An asparagine near the start of a helix marks one edge of the binding site on the target, an antirestriction protein from Gammaproteobacteria. It and the neighboring backbone offer hydrogen bonds beside a largely hydrophobic surface, which a 91-residue minibinder is modelled to cover.

Target sequence: MITLAIRSPEELAELKGYSVQFESKIQTLNTDDCPITGIFKLFYEQNVFNVAKISDDYTGGQWKLDQGFWLLDSDQCFIVGNPNAMRNESLDAKSFSMFCSISALNILAWHYHNKGFSNLANLAIYGYHRACTQLEFENDVKVDVIRSLLD

Starting binder sequence: MKSAKKYVLKVDKQLFNELVEAMKEFFEDFIPGIVVELENAVVFTYPAENPDDLNAIVLVYDPEKEAMYVITISGEGAEEELEKVLEEILS

Predicted structure:
């Protein structure tokens, strides 16, 4: 099925005004990484930002991918509700970032599993397990709190 | 300034379809743009900062080779490069 014909330059120009944010996303796709891995990084990043919004303290910022985690460059602490412990948690930016990253991978794994996208689900599951393993070696992160938040 | 990159990956049809659908979700939810579906290819176009330019990502599947081509196109002259790519796909 053909969804849409190629638009004229004039029609494309009506979409002008979109932010530098699009160009940053495209540069991510153009890295030396495998294109499948690079495309998955976009889906991963999108869900990290969505999870971050559960904290009222989160108003955006600069994120960098480091050793499989999207890490927020911030000196802030973030309040996150913990329904498993029935209390609020205060997380430094690194702890908050690692929680958001692991949660995003878990959400992606369920999302793709539920759609029957077995290959993408397996990539998300692999990322999730690798991230959880790495978390165990972190010395300056609230690991027990993160585990409690994840259930 | 023009940038075009081409990647070739060995994938089966199921993984290709999953990537196409996940990219369509990503464009629907996050990047305003235009999705054009062809017989063996999908084109994602979205605005460049200069309104006379465009950015494009083309996913092409070759079922005989069980391979996917990922072509990224950006910068000045991107529209002409996209036309070349589409002519090759449709031929």
């Amino acid at each position: 099925m053909i969804t849409l014909a190629i638009r004229s330059p004039e029609e494309l120009a009506e979409l002008k005004g979109y932010s530098v944010q699009f160009e940053s996303k495209i540069q991510t796709l153009n890295t030396d990484d495998c294109p499948i891995t690079g495309i998955f990084k976009l889906f991963y990043e999108q869900n990290v930002f969505n999870v971050a919004k559960i904290s009222d303290d989160y108003t955006g910022g600069q994120w960098k991918l480091d050793q499989g985690f999207w890490l927020l460059d911030s000196d802030q602490c973030f309040i996150v509700g913990n329904p498993n412990a029935m209390r609020n948690e205060s997380l430094d930016a690194k702890s908050f970032s690692m929680f958001c990253s692991i949660s995003a991978l878990n959400i992606l794994a369920w999302h793709y599993h539920n759609k029957g996208f077995s290959n993408l689900a397996n990539l998300a599951i692999y990322g999730y397990h690798r991230a959880c393993t790495q978390l165990e070696f972190e010395n300056d992160v609230k690991v027990d709190v993160i585990r409690s938040l994840l259930d | 300034m023009k940038s075009a990159k081409k990647y070739v990956l060995k994938v089966d049809k199921q993984l290709f379809n999953e990537l196409v659908e996940a990219m369509k979700e990503f464009f629907e939810d996050f990047i305003p743009g235009i999705v054009v579906e062809l017989e063996n290819a999908v084109v994602f176009t979205y605005p460049a900062e200069n309104p006379d330019d465009l950015n494009a990502i083309v996913l092409v599947y070759d079922p005989e080779k069980e391979a996917m081509y990922v072509i990224t196109i950006s910068g000045e002259g991107a529209e002409e490069e996209l036309e070349k790519v589409l002519e090759e796909i449709l031929s």

All structures and outcomes here are computed predictions, judged at the interface, and none is a measurement.

In the starting model, the binder's first helix sets Glu18 against that asparagine, target Asn119, while its Ala22, Met23 and Phe26 gather around target Phe43. Strands of the binder cover target Pro35 and Ile36. Each candidate is made from and compared with the baseline, the best design so far.

## Candidate 1: E21H and I31F

The predicted effect of E21H with I31F is weaker binding. Binder His21 keeps the glutamate's contact with target Phe117 and also reaches target Lys115, but binder Glu25 stops packing against that lysine as the pose shifts. Binder Ile31 rests on target Phe22, whereas the bulkier Phe31 finds no lasting partner. Either loss could contribute, and neither change is kept.

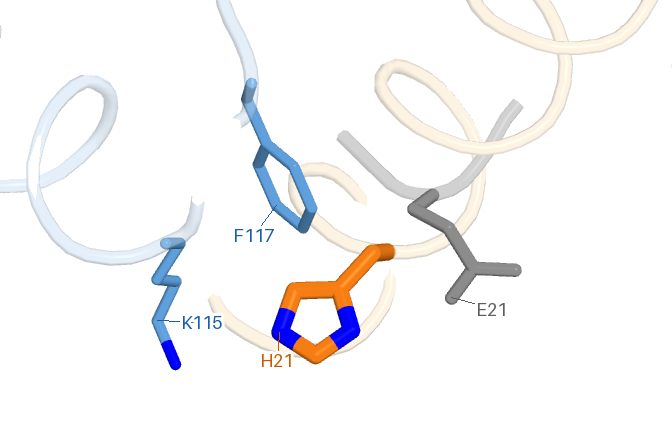
E21H beside target Lys115 and Phe117, with the old side chain in gray, the new one in orange and target residues in blue. Throughout, dashed lines are the polar contacts of just the one model drawn; the text counts only contacts that most of the models share.

## Candidate 2: K5Q, A22Y and I31L

Where K5Q, A22Y and I31L are made, predicted affinity falls sharply. In the baseline, binder Lys5 grazes target Asn30, Ile31 meets target Phe22, and Ala22 fits against target Phe43 and Tyr112. The candidate cannot be placed reliably on the target. A tyrosine may be too large for the alanine's space, although its effect is not isolated. All three changes are dropped.

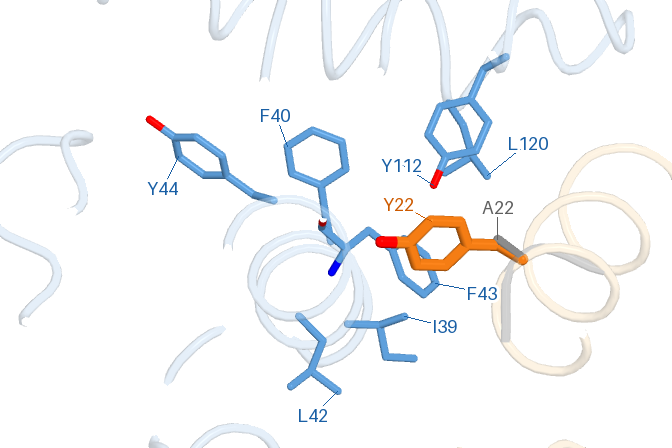
A22Y laid onto the baseline pose, among target residues including Phe43 and Tyr112.

## Candidate 3: E18N and E25Q

Predicted affinity with E18N and E25Q is severely compromised. Binder Glu18 hydrogen-bonds to target Asn119 and to the backbone from Ser118 to Leu120. Binder Glu25 forms a hydrogen bond with target His111 and a salt bridge with target Lys115. The amides remove both negative charges and shorten the reach at position 18, which may explain why no convincing pose emerges. The baseline stands.

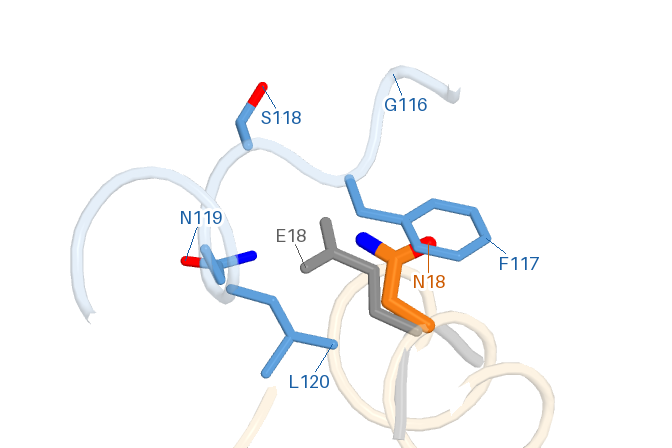
E18N laid onto the baseline pose, beside target Gly116 through Leu120.

## Candidate 4: E18D, F30E and P47K

The expected effect of E18D, F30E and P47K is much weaker binding. The pose becomes uncertain, so only the old contacts offer clues. Aspartate keeps the charge of binder Glu18 but may fall short of the target backbone. The other changes put charges where binder Phe30 brushes target Gln46 and binder Pro47 lies against target Leu15. Any of these could be costly, and none is retained.

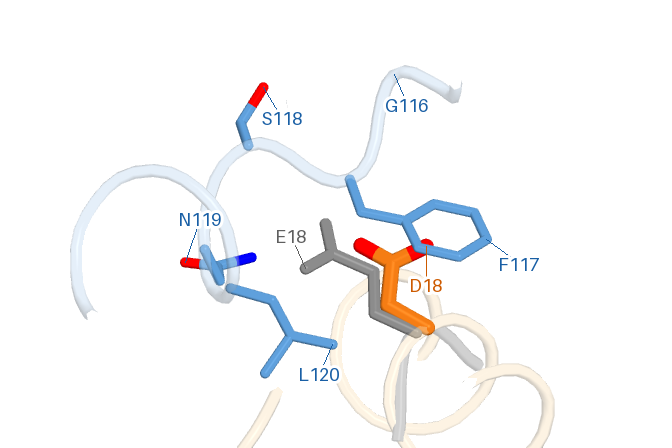
E18D superimposed on the baseline pose, near target Ser118, Asn119 and Leu120.

## Candidate 5: A48G

With A48G alone, modelled affinity drops steeply. Binder Ala48 lies in a loop with no stable target contact, so contacts do not explain why the candidate lacks a dependable pose. Glycine's extra backbone freedom might loosen the loop next to binder Pro47. Alanine stays.

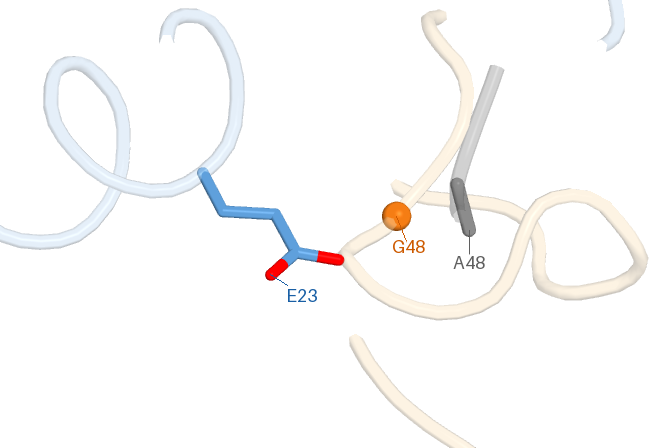
A48G laid onto the baseline pose, with target Glu23.

## Candidate 6: E25D and I31H

For E25D with I31H, computed affinity is badly compromised. No trustworthy pose is found. A shorter acid at binder position 25 may struggle to reach target His111 and Lys115, while histidine is a more polar partner than isoleucine for target Phe22. The two effects cannot be separated, and both changes are discarded.

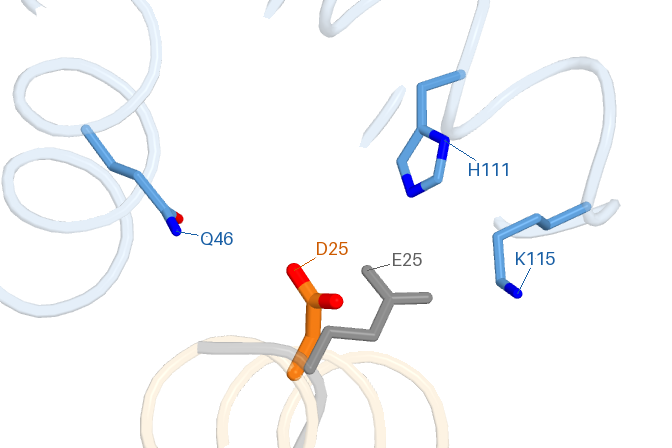
E25D laid onto the baseline pose, with target Gln46, His111 and Lys115.

## Candidate 7: M23L

The predicted effect of M23L is stronger binding. In the binder's first helix, leucine packs against target Ile39 and Phe43 just as methionine does, although the pose shifts. Since the partners are the same, the gain plausibly comes from shape: a branched, less flexible side chain may suit this hydrophobic patch better. M23L enters the baseline.

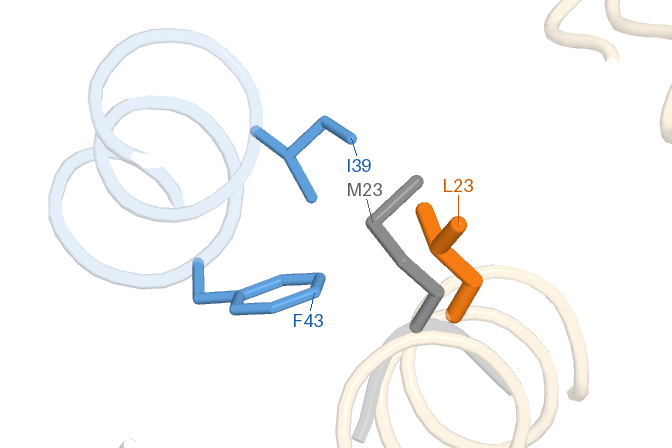
M23L against target Ile39 and Phe43, with the old binder laid onto the new pose.

## Candidate 8: Y7S

Where Y7S is made, predicted affinity falls a long way. Tyr7, on the binder's first strand, lies against target Pro35, whereas serine only grazes target Pro35 and Leu29 in a shifted pose. Aromatic rings pack well on proline, and in this sequence nothing appears to compensate for the lost packing. The baseline keeps Tyr7.

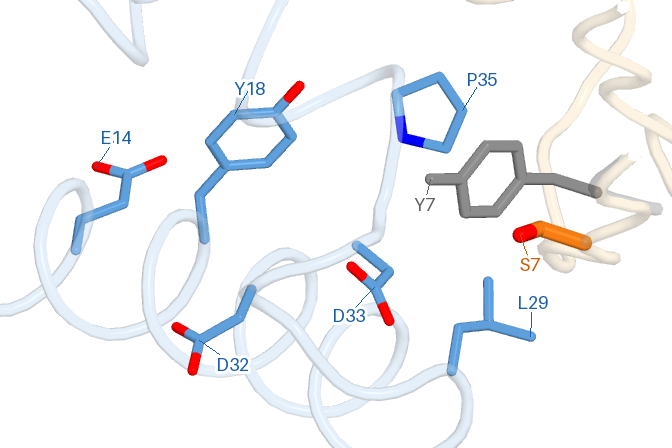
Y7S with nearby target residues, including Leu29, Asp33 and Pro35.

## Candidate 9: L59F and V60T

Predicted affinity with L59F and V60T is compromised. Both lie on the binder's fourth strand. Phe59, despite its size, makes only the glancing contact with target Ile39 that leucine does. Val60 packs against target Leu4, and the more polar threonine loses that contact, a possible source of the decline. Neither change is carried forward.

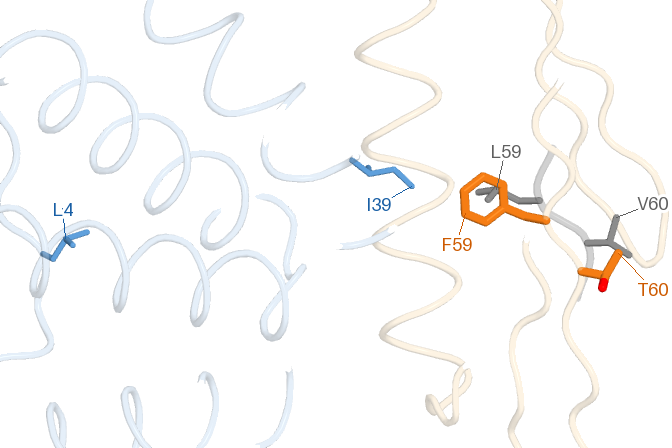
L59F and V60T with target Leu4 and Ile39.

## Candidate 10: Y7V, M68F and Y69V

The expected effect of Y7V, M68F and Y69V is stronger binding. Binder Val7 preserves packing against target Pro35 and adds target Asp33. On the fifth strand, Phe68 gives up methionine's contact with target Ile36, and Val69 loses tyrosine's faint touch on target Leu12.

The pose also shifts. Binder Leu19 now meets target Ile39, Glu25 packs against target His111, and Tyr46 reaches target Leu42, while binder Val70 leaves target Pro35. The benefit may come from this resettling, and no single change can claim it. All three join M23L in the baseline.

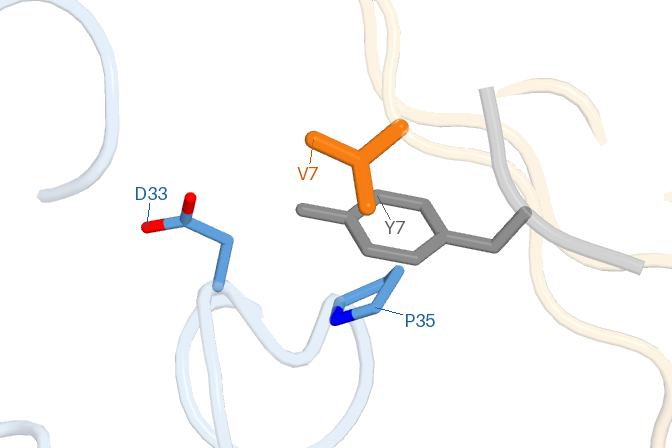
Y7V beside target Asp33 and Pro35, with the old binder laid onto the new pose.

## Candidate 11: V8D

With V8D, modelled affinity plunges. Neither residue at binder position 8 makes a steady contact with the target, yet the binder adopts a different pose. Direct contacts offer no explanation, but aspartate is poorly suited to strands and may disturb the one carrying binder Val7 and Leu9. Val8 is retained.

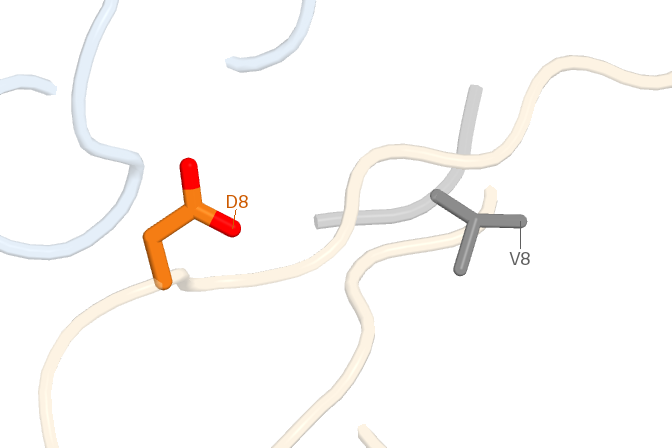
V8D with the old binder laid onto the new pose and no target residue close enough to draw.

## Candidate 12: E18V and L54M

For E18V with L54M, computed affinity is severely compromised. Valine's side chain cannot form the hydrogen bonds that binder Glu18 makes around target Asn119, and no reliable pose remains. Binder Leu54, in a loop, has no persistent target contact in this baseline, so E18V is the likelier cause, though it is not tested alone. Both changes are dropped.

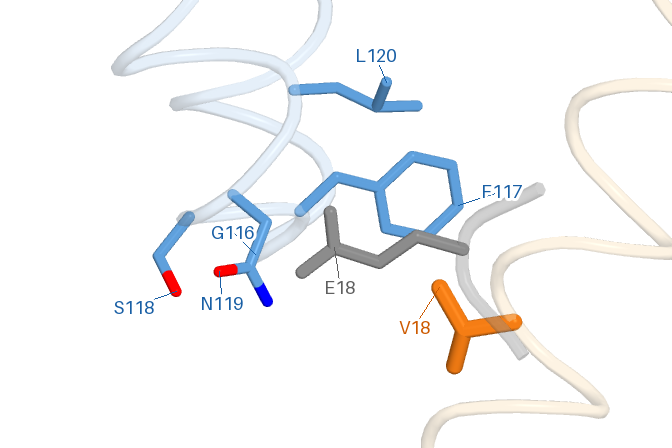
E18V laid onto the baseline pose, beside target Gly116 through Leu120.

## Candidate 13: V7K and N55W

With V7K and N55W, binding is predicted to be about as strong as before. Binder Lys7 still lies against target Pro35, but exchanges target Asp33 for Asp32, packing against it and hydrogen-bonding to its backbone. Binder Val70 regains target Pro35 as the pose shifts, and position 55 has no steady partner before or after. The new contacts bring no clear net benefit, so the baseline is unchanged.

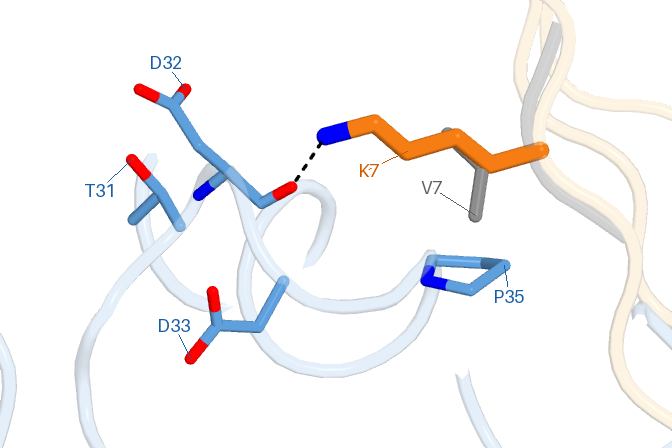
V7K near target Asp32, Asp33 and Pro35, with the old binder laid onto the new pose.

## Candidate 14: V7S and Y46F

Where V7S and Y46F are made, predicted affinity climbs. Binder Ser7 hydrogen-bonds to the backbone of target Asp33 while still contacting target Pro35. On the third strand, Phe46 keeps target Leu42 and adds target Gln27 and Leu29, perhaps settling more easily without the hydroxyl. In the shifted pose, binder Val11, Pro47 and Asn55 gain contacts with target Ile36, Ser19 and Leu29, respectively.

Serine at position 7 fares poorly in candidate 8, so either its value depends on the surrounding sequence and pose, or Y46F supplies the gain. Both changes enter the baseline.

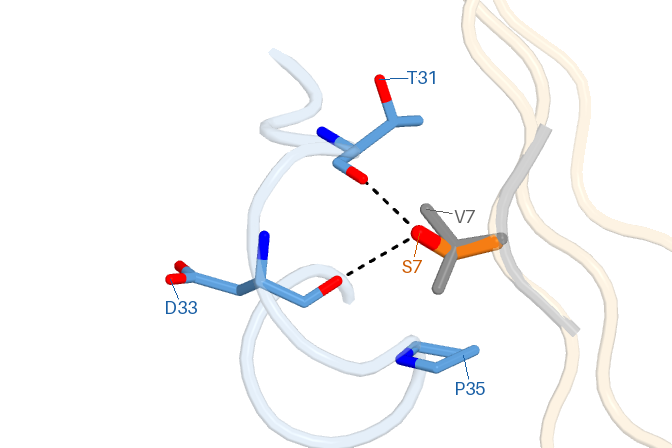
V7S near target Thr31, Asp33 and Pro35, with the old binder laid onto the new pose.

## Candidate 15: A56M

Predicted affinity with A56M is heavily compromised. Ala56, on the binder's fourth strand, lightly touches target Leu29, while methionine finds no stable partner. The pose shifts, and although binder Leu38 gains target Ile2, binder Lys5 loses its salt bridge to target Asp32, Ser7 its hydrogen bond to target Asp33, and Val11 its packing against target Ile36. The longer side chain seems to displace this edge of the binder. Ala56 stays.

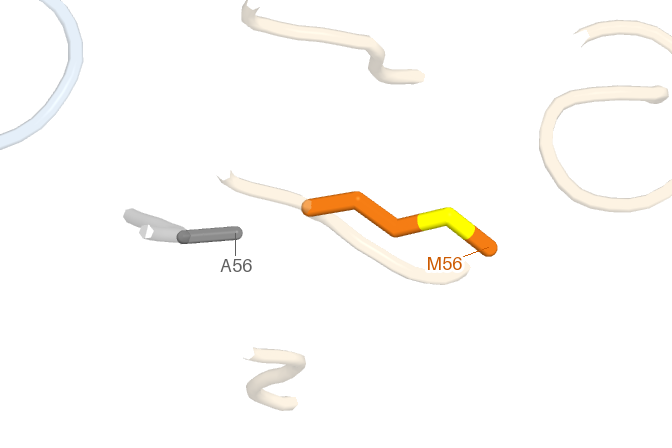
A56M, with no target residue near enough to be drawn.

## Candidate 16: E18W, L19F and P47L

The expected effect of E18W, L19F and P47L is far weaker binding. Tryptophan cannot reproduce the hydrogen bonding of binder Glu18. Phenylalanine adds bulk where binder Leu19 skims target Ile36, Ile39 and Leu120, and leucine replaces the rigid proline resting on target Leu15 and Ser19. With no credible pose, their separate contributions remain unknown, and none is kept.

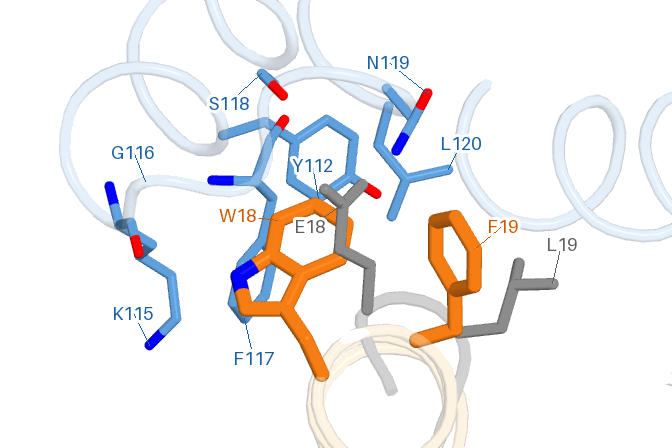
E18W and L19F laid onto the baseline pose, among target residues including Tyr112, Phe117, Asn119 and Leu120.

## The resulting design

The best design is candidate 14, which differs from the start by Y7S, M23L, Y46F, M68F and Y69V. It is predicted to bind far better than the starting binder, and its interface is modelled with confidence.

Final binder sequence: MKSAKKSVLKVDKQLFNELVEALKEFFEDFIPGIVVELENAVVFTFPAENPDDLNAIVLVYDPEKEAFVVITISGEGAEEELEKVLEEILS

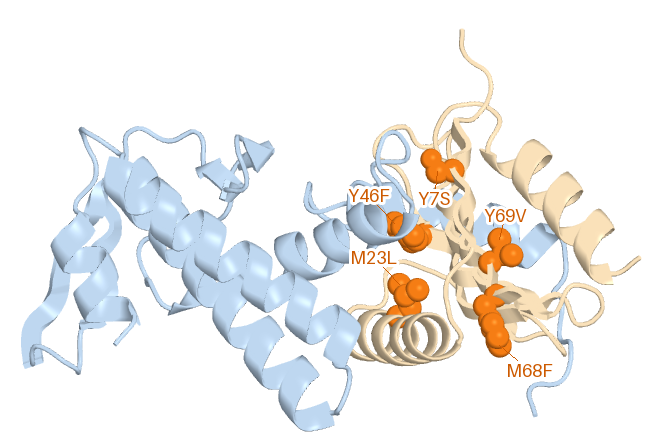
The whole final complex, with the target in pale blue, the binder in pale orange and side chains that differ from the start as orange spheres.

## What this target wants

The predictions favor a binder helix with a hydrophobic center flanked by glutamates. Small Ala22, branched Leu23 and aromatic Phe26 cover target Phe43, with the leucine supported by an isolated change. Binder Glu18 engages the backbone around target Asn119, and Glu25 pairs with target His111 and Lys115. Every candidate replacing either glutamate fares much worse, even with aspartate, though each carries other changes too.

On the binder's strands, the predictions favor a position 7 that stays packed against target Pro35, which several side chains can do. The best combination has Ser7 bonded to the target backbone and aromatic Phe46 against target Leu29 and Leu42, with binder Pro47 retained beside it.

The models argue against added bulk at binder position 56 and, less certainly, at 22. They also disfavor aspartate at binder position 8 and glycine at 48, where residues with no steady target contact may still hold the binding surface in shape.